Scientist: The target is an ATPase F1/V1/A1 complex alpha/beta subunit N-terminal domain-containing protein from an Armatimonadota bacterium.

Target sequence: MVVGKIWRISGPLVIAENMKGAQVYEVVEVGDEALIGEIIGLEGDRAIIQVYEDTGGLTVGEKVVGTGKPLLPY

Starting minibinder: SQREEGEALARRYQVEAFRLIDRLRRSGVIDEDLVPAGRLIFSLIFAPGPASPEEARRAMRRFLRVLGRVVAHHAALARAQ

Colleague: All structures and binding changes here are computed predictions, unconfirmed by measurement.

Scientist: What does the binder replacement R62V do?

Colleague: Predicted binding is far weaker. In helix 3, R62 forms a salt bridge with target E53 and a hydrogen bond to the backbone of target A34. Valine can do neither, which probably explains why the model finds no reliable pose.

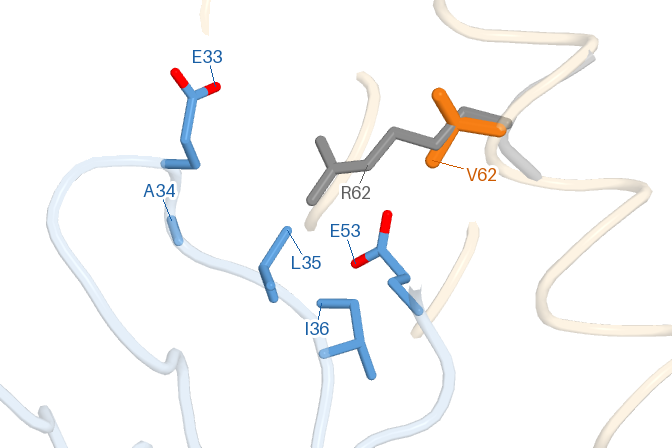
R62V overlaid on the earlier pose near target A34 and E53, with the old side chain gray, the new one orange and target residues blue. Throughout, dashed lines are the polar contacts of just the one model drawn; the text goes by what most predictions agree on, which may be fewer bonds.

Scientist: And D22E, in helix 1?

Colleague: Computed binding goes down. Neither acid touches the target consistently, so the contacts don't explain it.

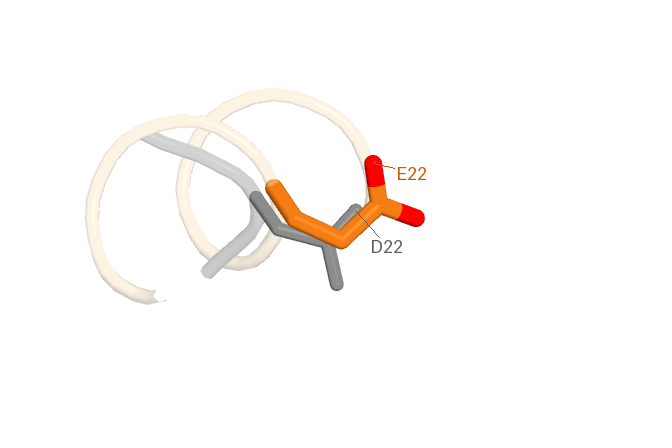
D22E, with no target residue close enough to draw.

Scientist: How does I41D, in helix 2, fare?

Colleague: It is predicted to bind much worse. I41 only grazes target L71, yet aspartate leaves the placement uncertain. A charge beside that leucine may be costly to bury.

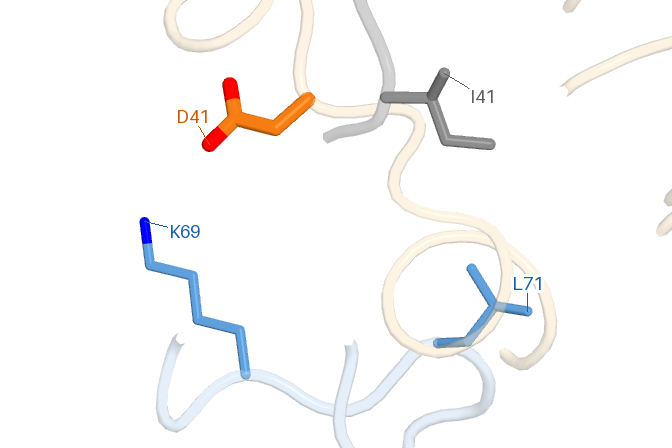
I41D overlaid on the earlier pose near target K69 and L71.

Scientist: What about R69F, in helix 3?

Colleague: It is computed to be unfavorable. Phenylalanine still lies against target Y52, and binder I41 gains contact with target L71, but the arginine's hydrogen bond to the Y52 backbone disappears. That loss may be the cost. The starting design remains the running best.

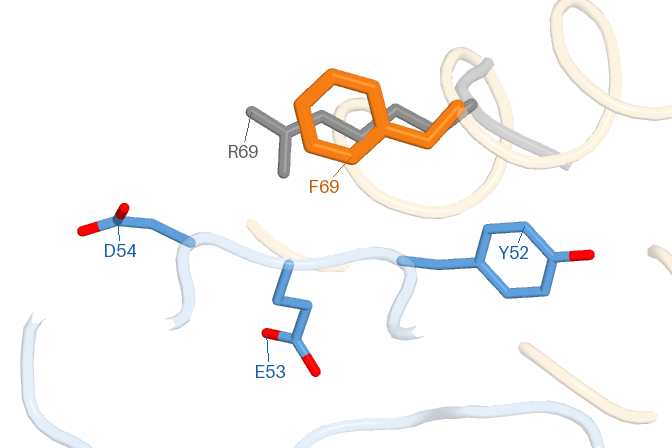
R69F near target Y52, E53 and D54.

Scientist: And H74Y, further along that helix?

Colleague: Predicted binding is stronger, making this the running best. Tyrosine keeps histidine's hydrogen bond to target E38 and its contacts with target L71 and L72, and also rests against E38. The larger ring may fill the site better. Binder I41 gains contact with L71, while binder R69 loses its backbone hydrogen bond, so that bond seems dispensable here.

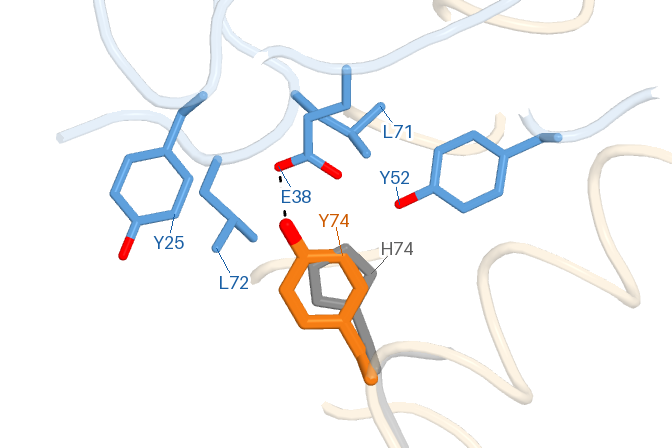
H74Y near target E38, L71 and L72.

Scientist: What happens with H73R next door?

Colleague: Computed binding goes up, and the replacement joins H74Y in the running best. Arginine retains histidine's packing against target Q50 and Y52 and adds a salt bridge to target E38, which its length and positive charge plausibly suit. Binder R69 also recovers its hydrogen bond.

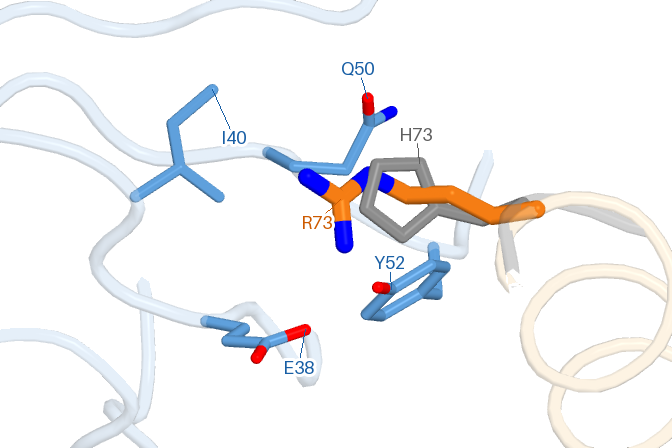
H73R near target E38, Q50 and Y52.

Scientist: What does D33I do in helix 2?

Colleague: This candidate is far less likely to bind, by the model. Binder D33 just brushes the target's L72 and Y74, and isoleucine yields no dependable pose. Such faint contacts don't account for the drop.

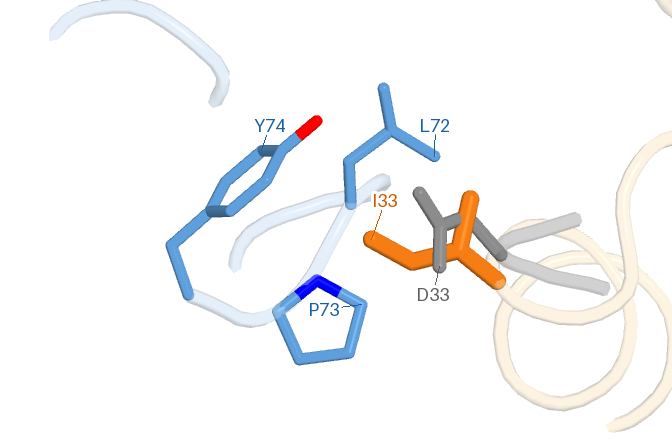
D33I overlaid on the earlier pose near target L72, P73 and Y74.

Scientist: And R62H?

Colleague: It is predicted to bind much worse, with no settled pose. Histidine is polar, but short and mostly uncharged, so it probably cannot replace arginine's bonds to target A34 and E53.

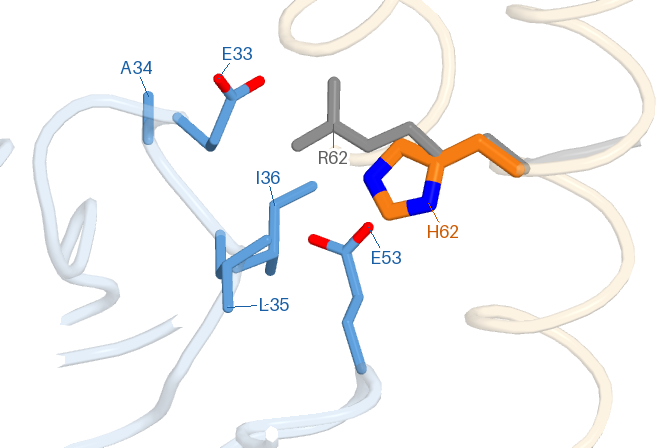
R62H overlaid on the earlier pose near target A34 and E53.

Scientist: What about R12E, D33I and F63W together?

Colleague: Predicted binding is stronger, and all three enter the running best. Binder I33 now makes hydrophobic contact with target L72, while binder L34 loses L72 and binder Y74 loses target L71. Binder positions 12, in helix 1, and 63, in helix 3, have no stable target contact before or after. Since D33I alone is strongly unfavorable in the model, its effect seems to depend on its companions, perhaps through helix packing. No single replacement can take the credit.

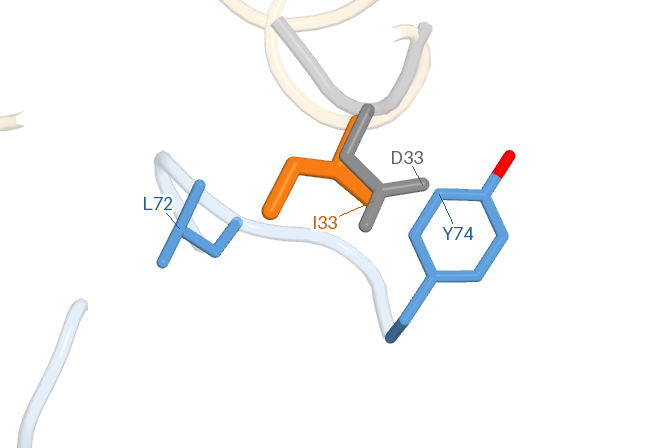
D33I near target L72 and Y74.

Scientist: How do A37E, R73Y and Y74D fare?

Colleague: Computed binding falls sharply, and the pose is unresolved. Binder A37, in helix 2, sits against target L71, where a charge may fit poorly. R73Y removes the positive partner of target E38, and Y74D puts an acid where a ring hydrogen-bonded to that glutamate. Any of these could contribute.

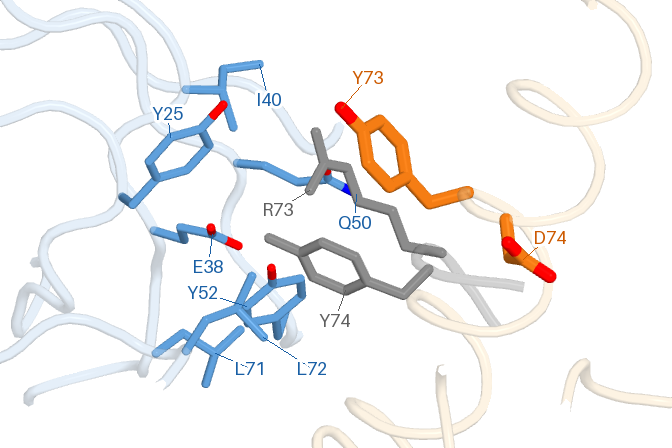
R73Y and Y74D near target E38, Q50, Y52 and L72.

Scientist: And V66H, in helix 3?

Colleague: It is computed to be strongly unfavorable. Valine nestles against target I36 and E53, whereas histidine gives no trustworthy pose. A larger, polar ring may crowd that spot.

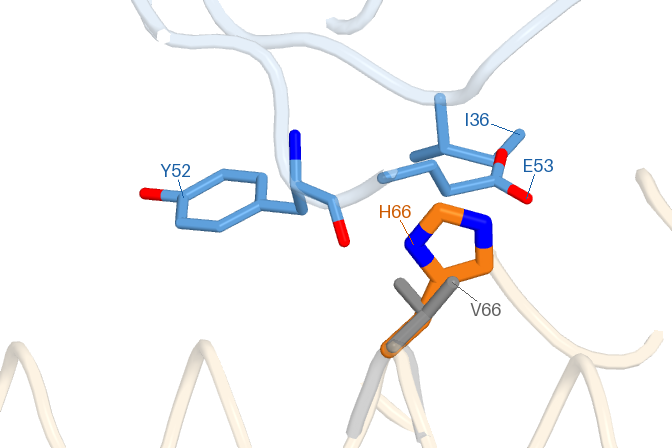
V66H overlaid on the earlier pose near target I36, Y52 and E53.

Scientist: What about P36A, L44F and I45L, all in helix 2?

Colleague: The candidate is predicted to bind far worse. Alanine keeps proline's contact with target P73, and binder L45 packs against target I36, which isoleucine only skimmed. Binder F44 keeps target T67 but trades I36 for target V27, which binder L40 loses. The bulky ring may displace its neighbor, though nothing isolates that effect.

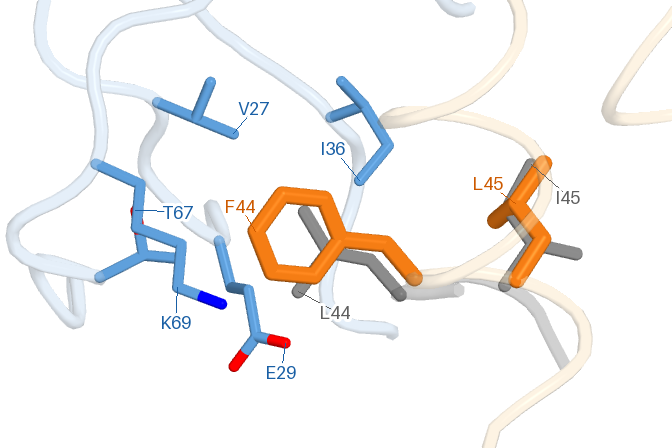
L44F and I45L near target V27, I36 and T67.

Scientist: What does R62L do?

Colleague: Predicted binding is much weaker, with no convincing pose. Leucine offers hydrocarbon surface but no bonding partner for target A34 or E53. With valine and histidine, this suggests the site needs arginine's reach and charge.

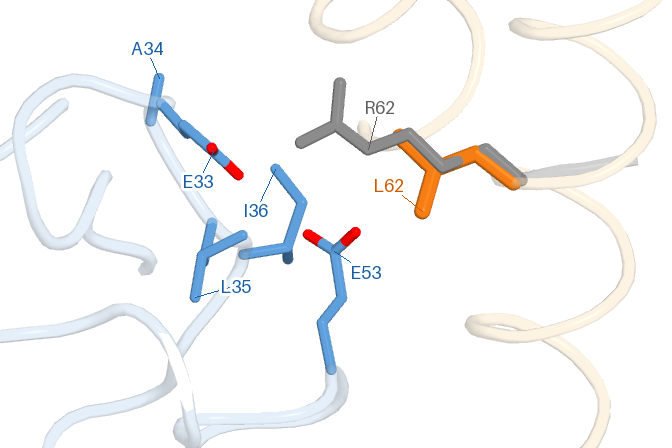
R62L overlaid on the earlier pose near target A34 and E53.

Scientist: And L40V, I45L and R73Q?

Colleague: Computed binding goes down steeply. Binder L40 lies against target V27 and K69, while the shorter valine hardly reaches target V27 and P70. Binder L45 again meets target I36. Glutamine still packs against target Y52 but loses arginine's hydrogen bond to it, the Q50 contact and the E38 salt bridge. Lost packing and lost charge may both matter.

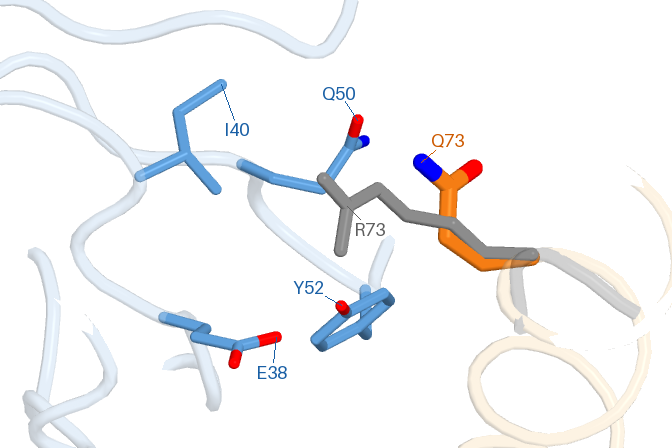
R73Q near target E38, Q50 and Y52.

Scientist: How about P36E, L40F and R73K?

Colleague: This candidate is much less likely to bind, by the model. Glutamate gives up proline's contact with target P73. Binder F40 still touches target V27 and K69, and lysine keeps the salt bridge to target E38. Losing the proline may hurt, but the three effects are entangled.

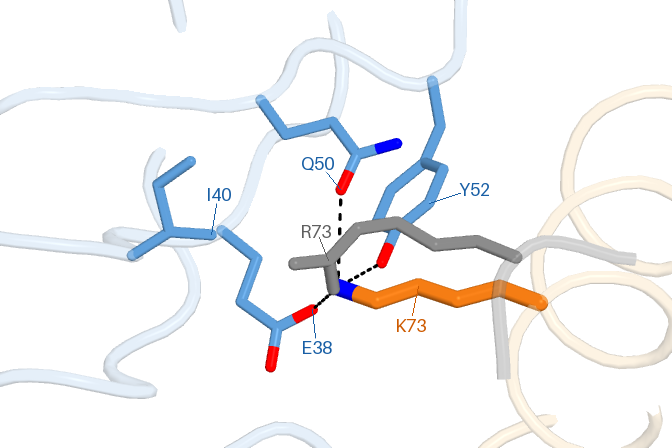
R73K near target E38, Q50 and Y52.

Scientist: What happens with P36L, I45W and R73M?

Colleague: Together they are computed to be highly unfavorable, leaving no clear pose. Methionine cannot form a salt bridge with target E38, leucine changes the shape facing target P73, and tryptophan may be too large beside target I36. Their separate shares are unknown.

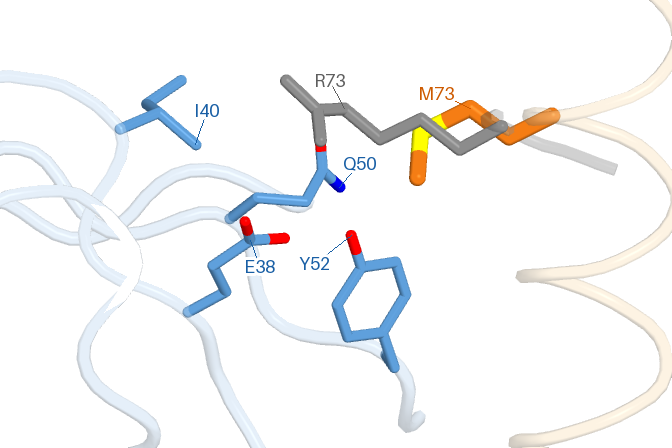
R73M overlaid on the earlier pose near target E38, Q50 and Y52.

Scientist: And R73K alone?

Colleague: It is predicted to bind worse. Lysine preserves the contacts with target E38, Q50 and Y52, even adding a hydrogen bond to Q50, so the contacts don't explain the decline. Arginine's flat, charged tip may simply fit better. The drop is smaller than with P36E and L40F present, suggesting that pair adds a cost.

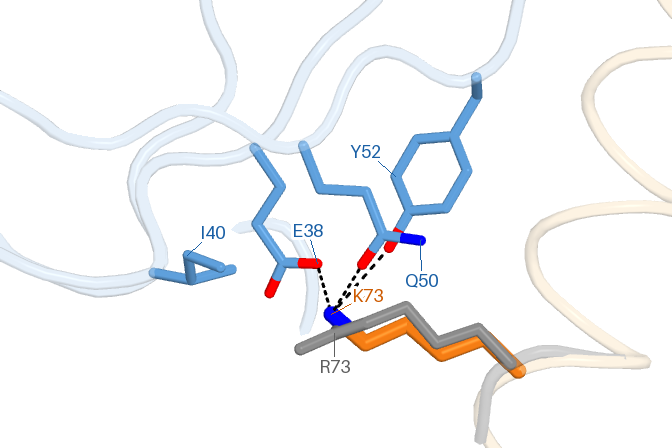
R73K near target E38, Q50 and Y52.

Scientist: Which design comes out best overall?

Colleague: The one carrying R12E, D33I, F63W, H73R and H74Y. Its modelled interface is confident, and it is predicted to bind far better than the start.

Final sequence: SQREEGEALAREYQVEAFRLIDRLRRSGVIDEILVPAGRLIFSLIFAPGPASPEEARRAMRRWLRVLGRVVARYAALARAQ

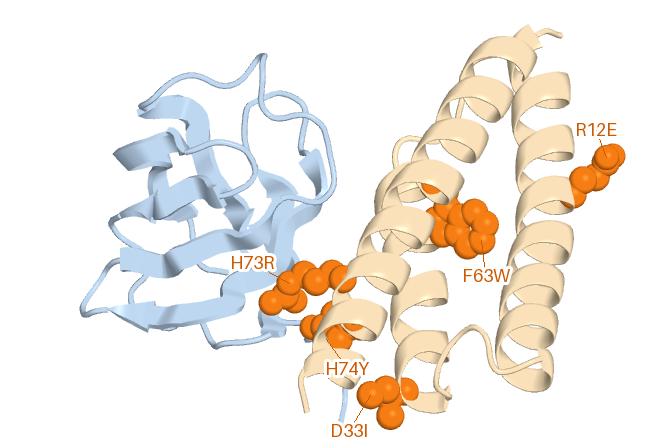
The final complex, with the target pale blue, the binder pale orange and side chains differing from the start as orange spheres.

Scientist: What does this target want from a binder?

Colleague: On binder helix 3, the predictions favor arginine at 62 for target E53 and A34, arginine at 73 and tyrosine at 74 around target E38, and arginine over phenylalanine at 69 beside target Y52. Compact binder valines sit at 66, against target I36, and 70, against target Y52 and L71.

On binder helix 2, they favor keeping a nonpolar face: P36 against target P73, A37 and I41 against target L71, L40 against target V27 and K69, and L44 against target I36 and T67. Most of those positions change only in groups, so their individual needs are less certain. Binder I33 is favored only alongside R12E and F63W.

The predictions argue against replacing the arginines at binder 62 or 73, even with lysine at 73, and against aspartate at 41, histidine at 66 or glutamate at 22.